Q: The target is the Hpt domain-containing protein from Halomonas alkaliantarctica: MNTPTLSAFTMTELLDTSTLAAMRETLGEEMCRELIERFLERLNARHRRMSQSLARKDRCDLAEAAHAMKGAASTMGCIGLAGIATVLERQAHSASLETLYSHIEELTLLSEQTQRMLVQQGYICSLHA

The starting binder is: MIEISEESLRDFLEEIRFVYDHYLRVGEELRRAGDVEELRRFARQAARLFRRMGRNFLRSQAQ

A: All structures and binding outcomes here are predictions from modeled complexes, not measurements.

Q: Binder Glu7 forms salt bridges with target Arg46 and Arg49 and rests on Ala68, while binder Phe57 lies against target Gly71. Do E7H and F57H make this a weaker binder?

A: Yes, it is predicted to be much weaker. His57 still covers Gly71, but His7 only grazes target Glu64, and binder Asp11 loses its bridge to target Arg42. Removing a negative charge beside the arginines is the likely problem. The starting design remains the template for further edits.

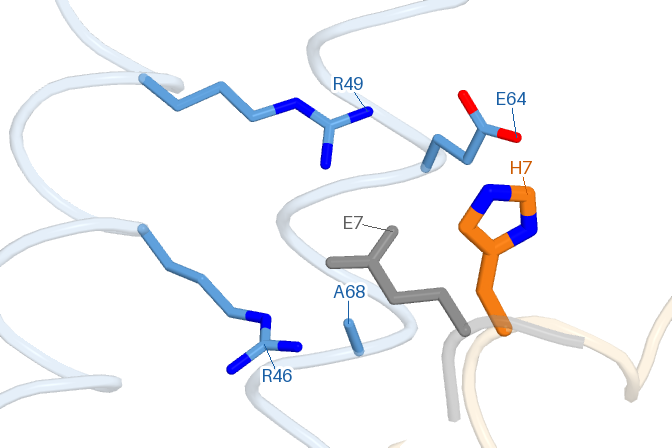
E7H near target Arg46, Arg49, Glu64 and Ala68, with the old side chain gray, the new one orange and target residues blue. The close-ups each come from a single predicted structure, whose polar contacts are dashed; a bond that most other predictions lack is treated as absent in the text.

Q: Binder Phe12 sits against target Thr75, and binder Gln61 hydrogen-bonds to target His67. What would you expect from F12A with Q61M?

A: Expect weaker binding, likely. Ala12 hardly reaches Thr75, and Met61 leans on His67 without the hydrogen bond. New contacts near the binder's N-terminus apparently cannot make up for the missing ring or bond, and the template stays.

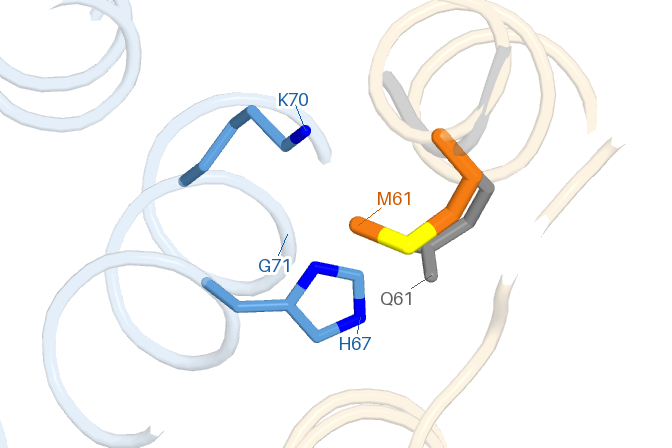
Q61M beside target His67, Lys70 and Gly71.

Q: Binder Met53 contacts target Thr75, and binder Ser60 has a backbone hydrogen bond to target Lys70. With M53Y and S60H, is binding tightened or loosened?

A: Greatly loosened in the prediction, so neither edit is kept. Tyr53 adds target Met23 and His60 hydrogen-bonds to target Ser74, but binder His22 loses its bonds to the backbone of target Thr26 and Leu27. The two rings may shift how the helices sit.

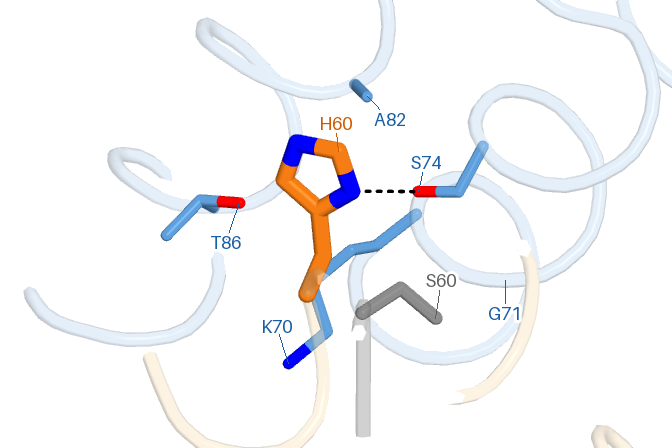
S60H with target Lys70, Gly71, Ser74, Ala82 and Thr86.

Q: Binder Glu7 pairs with target Arg46 and Arg49, and binder Val19 touches target Leu27. Might the E7Y, V19L variant bind more poorly?

A: Yes, far poorer binding is expected, and it is dropped. Leu19 reaches target Leu35 as well as Leu27, but Tyr7 merely brushes target Arg49 and Glu64. As with histidine, the salt bridges vanish, which again suggests a need for negative charge here.

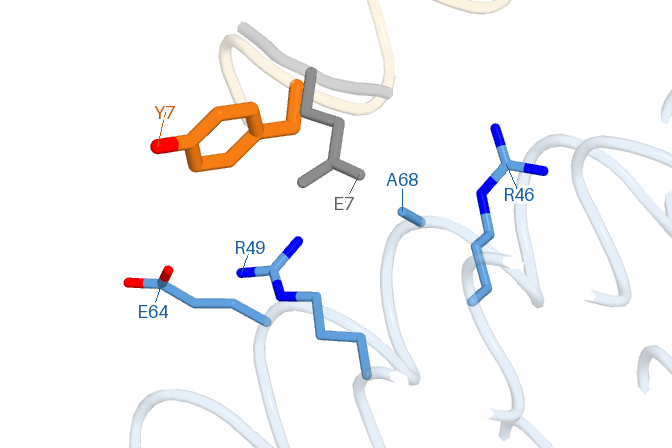
E7Y among target Arg46, Arg49, Glu64 and Ala68.

Q: Binder His22 touches target Leu27 and hydrogen-bonds to the backbone there and at Thr26, which binder Phe42 also contacts. Do H22Y and F42L weaken binding?

A: Yes, the model favors the template. Tyr22 keeps Leu27 and adds target Met31 but gives up the Thr26 bond, while Leu42 finds no lasting partner. Both edits loosen the hold on Thr26, a plausible cause.

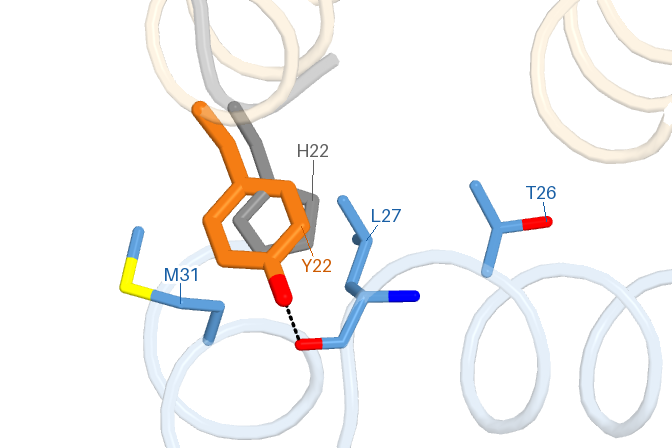
H22Y next to target Thr26, Leu27 and Met31.

Q: Binder Asp11 bridges to target Arg42 and Arg46, and binder Ser60 bonds through its backbone to target Lys70. What would you expect from D11E with S60A?

A: Expect stronger binding, probably. Glu11 keeps both salt bridges, and its extra carbon helps it lie against target Arg42 and Ala72. Ala60 retains the backbone bond and nestles against Lys70. Better reach and alanine's preference for helices could each contribute. This becomes the template.

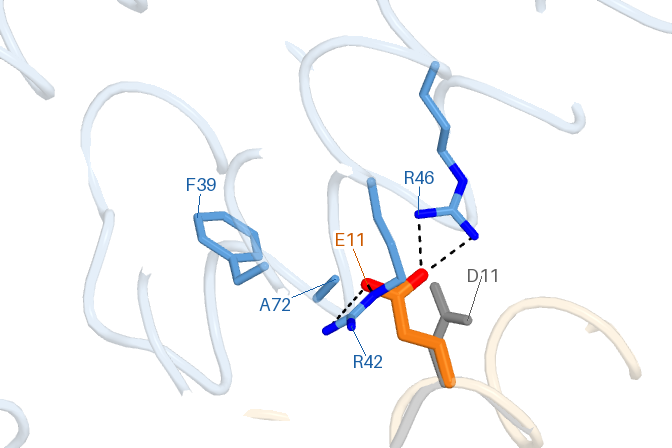
D11E with target Phe39, Arg42, Arg46 and Ala72.

Q: Binder Gln45 rests on target Glu25 and Thr26, while binder Asn56 hydrogen-bonds to target Thr19 and Ser74. Do Q45R and N56D tighten or loosen binding?

A: They loosen it sharply, by the look of the model, and are discarded. No reliable bound arrangement emerges, so the reason is uncertain. Aspartate lacks asparagine's side-chain hydrogen-bond donor and would put a negative charge near target Asp16, though Arg45 could also be responsible.

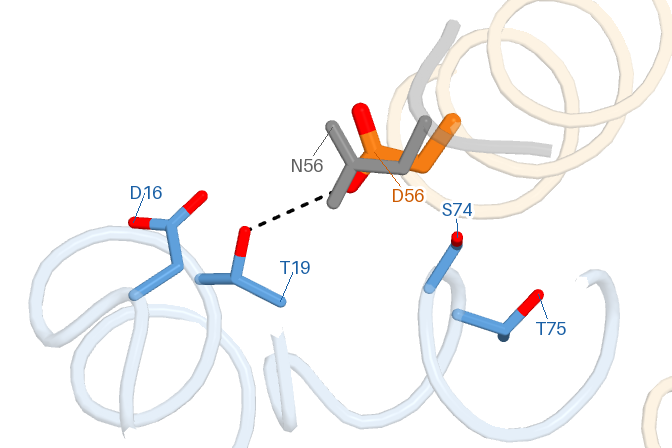
N56D with target Asp16, Thr19, Ser74 and Thr75.

Q: Binder Ile4 just brushes target His67, and binder Ala60 sits against target Lys70. Might the I4A, A60N variant bind more poorly?

A: Yes, poorer binding is expected, leaving the template unchanged. Ala4 remains marginal. Asn60 gains a hydrogen bond to target Ser74, but binder Asn56 loses one to that same residue, so the new bond may simply displace an old one.

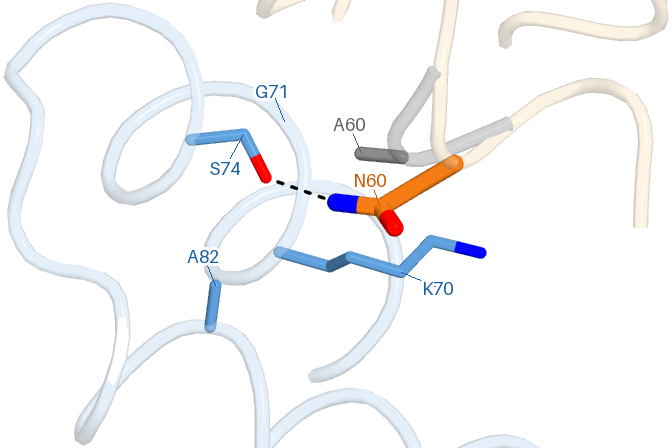
A60N near target Lys70, Gly71, Ser74 and Ala82.

Q: Binder Glu37 has no persistent target contact, and binder Ala46 only skims target Thr26. Do E37R and A46S make a weaker binder?

A: No, a stronger one is predicted, and it becomes the template. Arg37 still has no regular partner, and Ser46 still skims Thr26, so the contacts do not explain the gain.

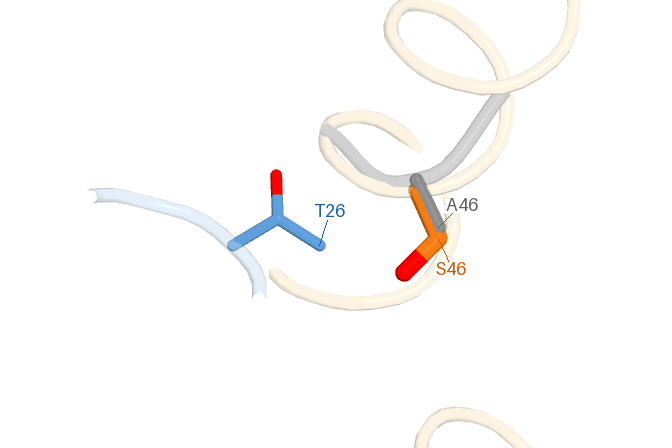
A46S beside target Thr26.

Q: Binder Arg52 lies along target Ser18 and Thr19, and binder Gln61 now only grazes target His67, Lys70 and Gly71. What would you expect from R52S with Q61T?

A: Expect much weaker binding, likely, so the template stands. Ser52 hydrogen-bonds to Thr19 but no longer covers Ser18, and Thr61 falls out of contact. One small polar bond is probably a poor substitute for the surface a long side chain buries.

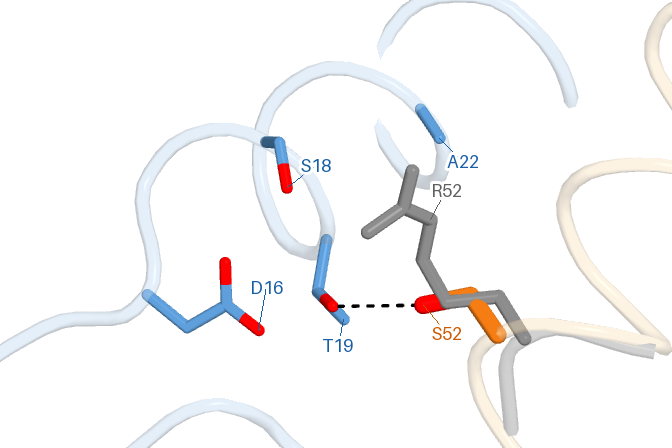
R52S with target Asp16, Ser18, Thr19 and Ala22.

Q: Binder Phe18 spans target Met31, Glu34, Leu35 and Arg38, and binder Val19 meets target Leu27. With F18L and V19A, is binding tightened or loosened?

A: Loosened, according to the prediction, and the pair is set aside. Ala19 still touches Leu27, but Leu18 keeps only Leu35 and Arg38. This broad patch seems to suit a ring better than a smaller branched side chain.

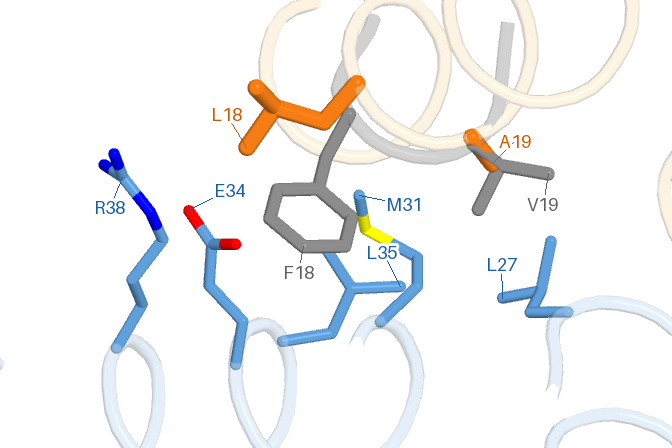
F18L and V19A against target Leu27, Met31, Glu34, Leu35 and Arg38.

Q: Binder Leu49 fits against target Ala22, Met23 and Thr26, and binder Ala60 against target Lys70. Might the L49R, A60E variant bind more poorly?

A: Yes, far poorer binding is expected, and the template stays. The model cannot settle on a convincing complex. Arginine would force a charge into a largely nonpolar patch, a likely cost, although Glu60 may share the blame.

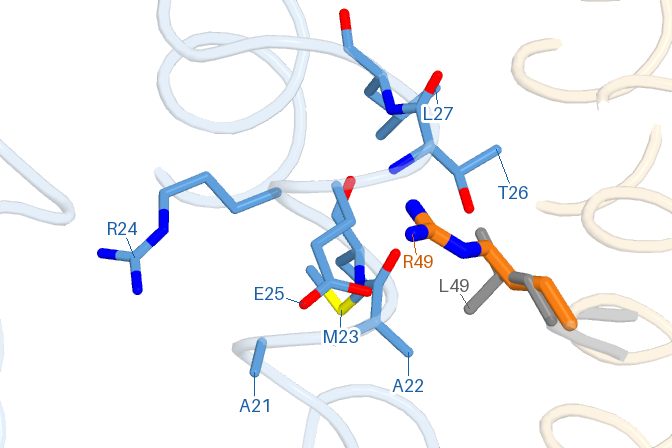
L49R laid onto the template's pose, with target residues Ala21 through Leu27.

Q: Binder Ser8 touches target Ala68, and binder Phe42 now scarcely reaches target Thr26. Do S8F and F42Y weaken binding?

A: Yes, considerably in the prediction, so neither carries forward. Phe8 moves onto target His67 and Gly71, and Tyr42 hydrogen-bonds to the Thr26 backbone. Meanwhile binder Ser5, His22 and Phe57 lose their links to those same target residues. The newcomers appear to crowd out existing partners.

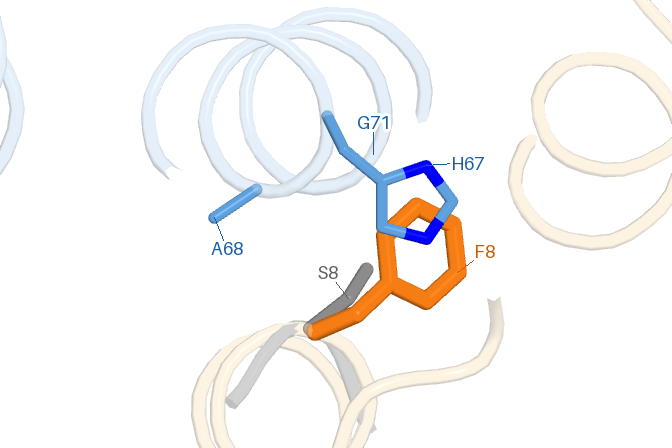
S8F with target His67, Ala68 and Gly71.

Q: Binder Glu14 has no stable contact, while binder Glu15 bridges to target Arg42 and touches Met76. What would you expect from E14G with E15I?

A: Expect stronger binding, probably. Gly14 only brushes target Arg38, but Ile15 settles among target Leu35, Ala72, Thr75 and Met76. That mostly nonpolar pocket plausibly prefers a hydrocarbon, especially as binder Glu11 still pairs with Arg42. The two edits' shares cannot be separated, and both enter the template.

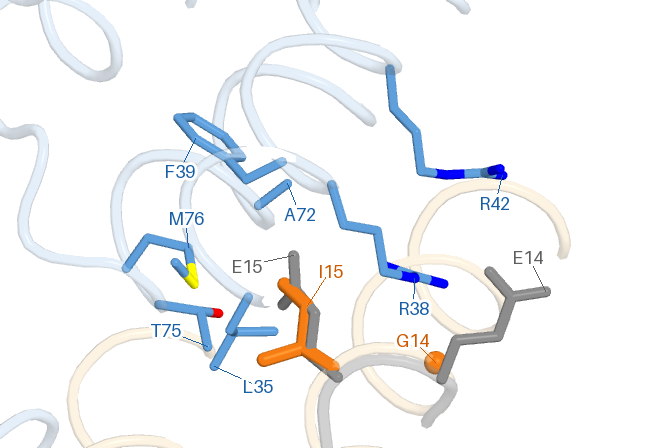
E15I and E14G with target Leu35, Arg38, Phe39, Arg42, Ala72, Thr75 and Met76.

Q: Binder Ser8 rests on target Ala68, and binder Leu49 on target Ala22, Met23 and Thr26. With S8Q and L49I, is binding tightened or loosened?

A: Loosened, by the look of the model, so the template holds. Ile49 keeps the same partners. Gln8 hydrogen-bonds to target His67 and reaches Gly71, but binder Ser5 loses its His67 bond, and binder Asn56 loses one to target Ser74. Extra bulk at position 8 may again disturb its neighbors.

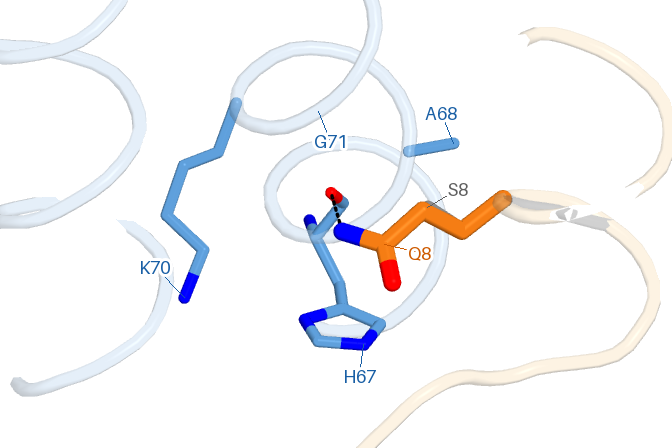
S8Q near target His67, Ala68, Lys70 and Gly71.

Q: Binder Glu7 bridges to target Arg46 and Arg49, touches Ala68 and sits near the like-charged Glu64. Binder Met53 contacts target Met23 and Thr75. Might the E7H, M53G variant bind more poorly?

A: Yes, much poorer binding is expected, and it is not kept. No dependable complex is predicted. Histidine presumably forfeits the salt bridges again, while glycine removes a nonpolar contact and may destabilize the helix.

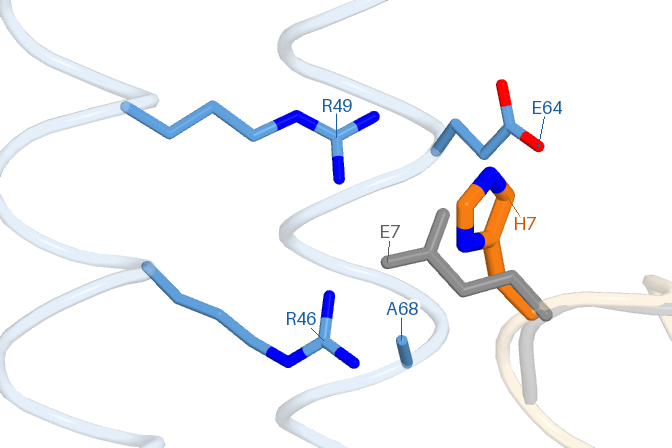
E7H with target Arg46, Arg49, Glu64 and Ala68.

Q: Binder Ser8 contacts target Ala68, and binder Ala60 touches target Lys70 and bonds to it through the backbone. Do S8H and A60D make a weaker binder?

A: Yes, a far weaker one is predicted, and the template stays. His8 hydrogen-bonds to target His67 and reaches Gly71, but binder Ser5 loses its His67 bond, as with the other large replacements. Asp60 still touches Lys70, yet loses the backbone bond and forms no salt bridge. Both sites seem to prefer small residues.

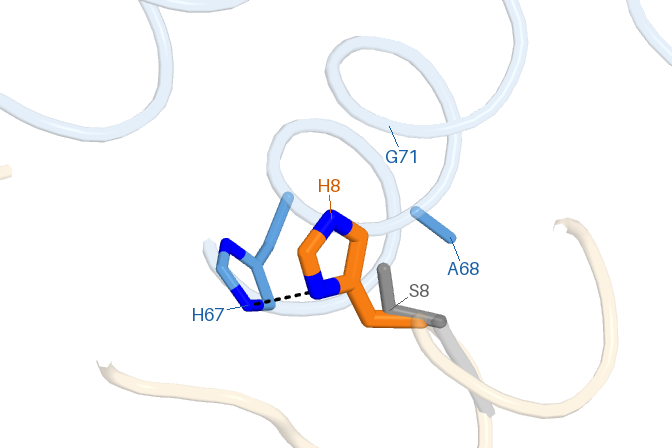
S8H beside target His67, Ala68 and Gly71.

Q: Which design is best overall?

A: The one carrying D11E, E14G, E15I, E37R, A46S and S60A, which is confidently modeled and predicted to bind far better than the start: MIEISEESLREFLGIIRFVYDHYLRVGEELRRAGDVRELRRFARQSARLFRRMGRNFLRAQAQ

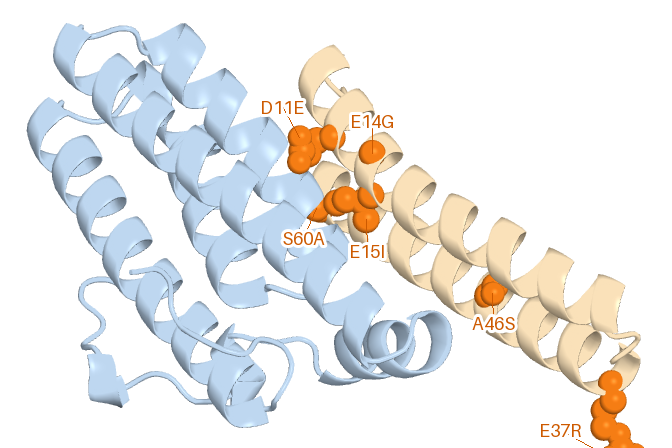
The final complex, with the target pale blue, the binder pale orange and side chains that differ from the start as orange spheres.

Q: What does this target want from a binder?

A: Since the edits come in pairs, each single-position lesson is an inference. On the binder's first helix, the predictions favor glutamates at 7 and 11, facing target Arg42, Arg46 and Arg49. They favor nonpolar side chains alongside: binder Phe12 on target Thr75, Ile15 in the pocket by target Leu35 and Met76, and Phe18 across target Met31 and Leu35. Binder His22 secures the target backbone at Thr26.

On the second helix, they favor binder Leu49 and Met53 against target Met23, a long Arg52 over target Ser18 and Thr19, and the amide of Asn56 bonding to target Thr19 and Ser74.

They disfavor removing the charge at binder position 7, shrinking the large contact residues, and adding charge at 49 or 56. Positions 8 and 60 fare best small, as serine and alanine, because larger residues there tend to gain contacts at the expense of existing hydrogen bonds.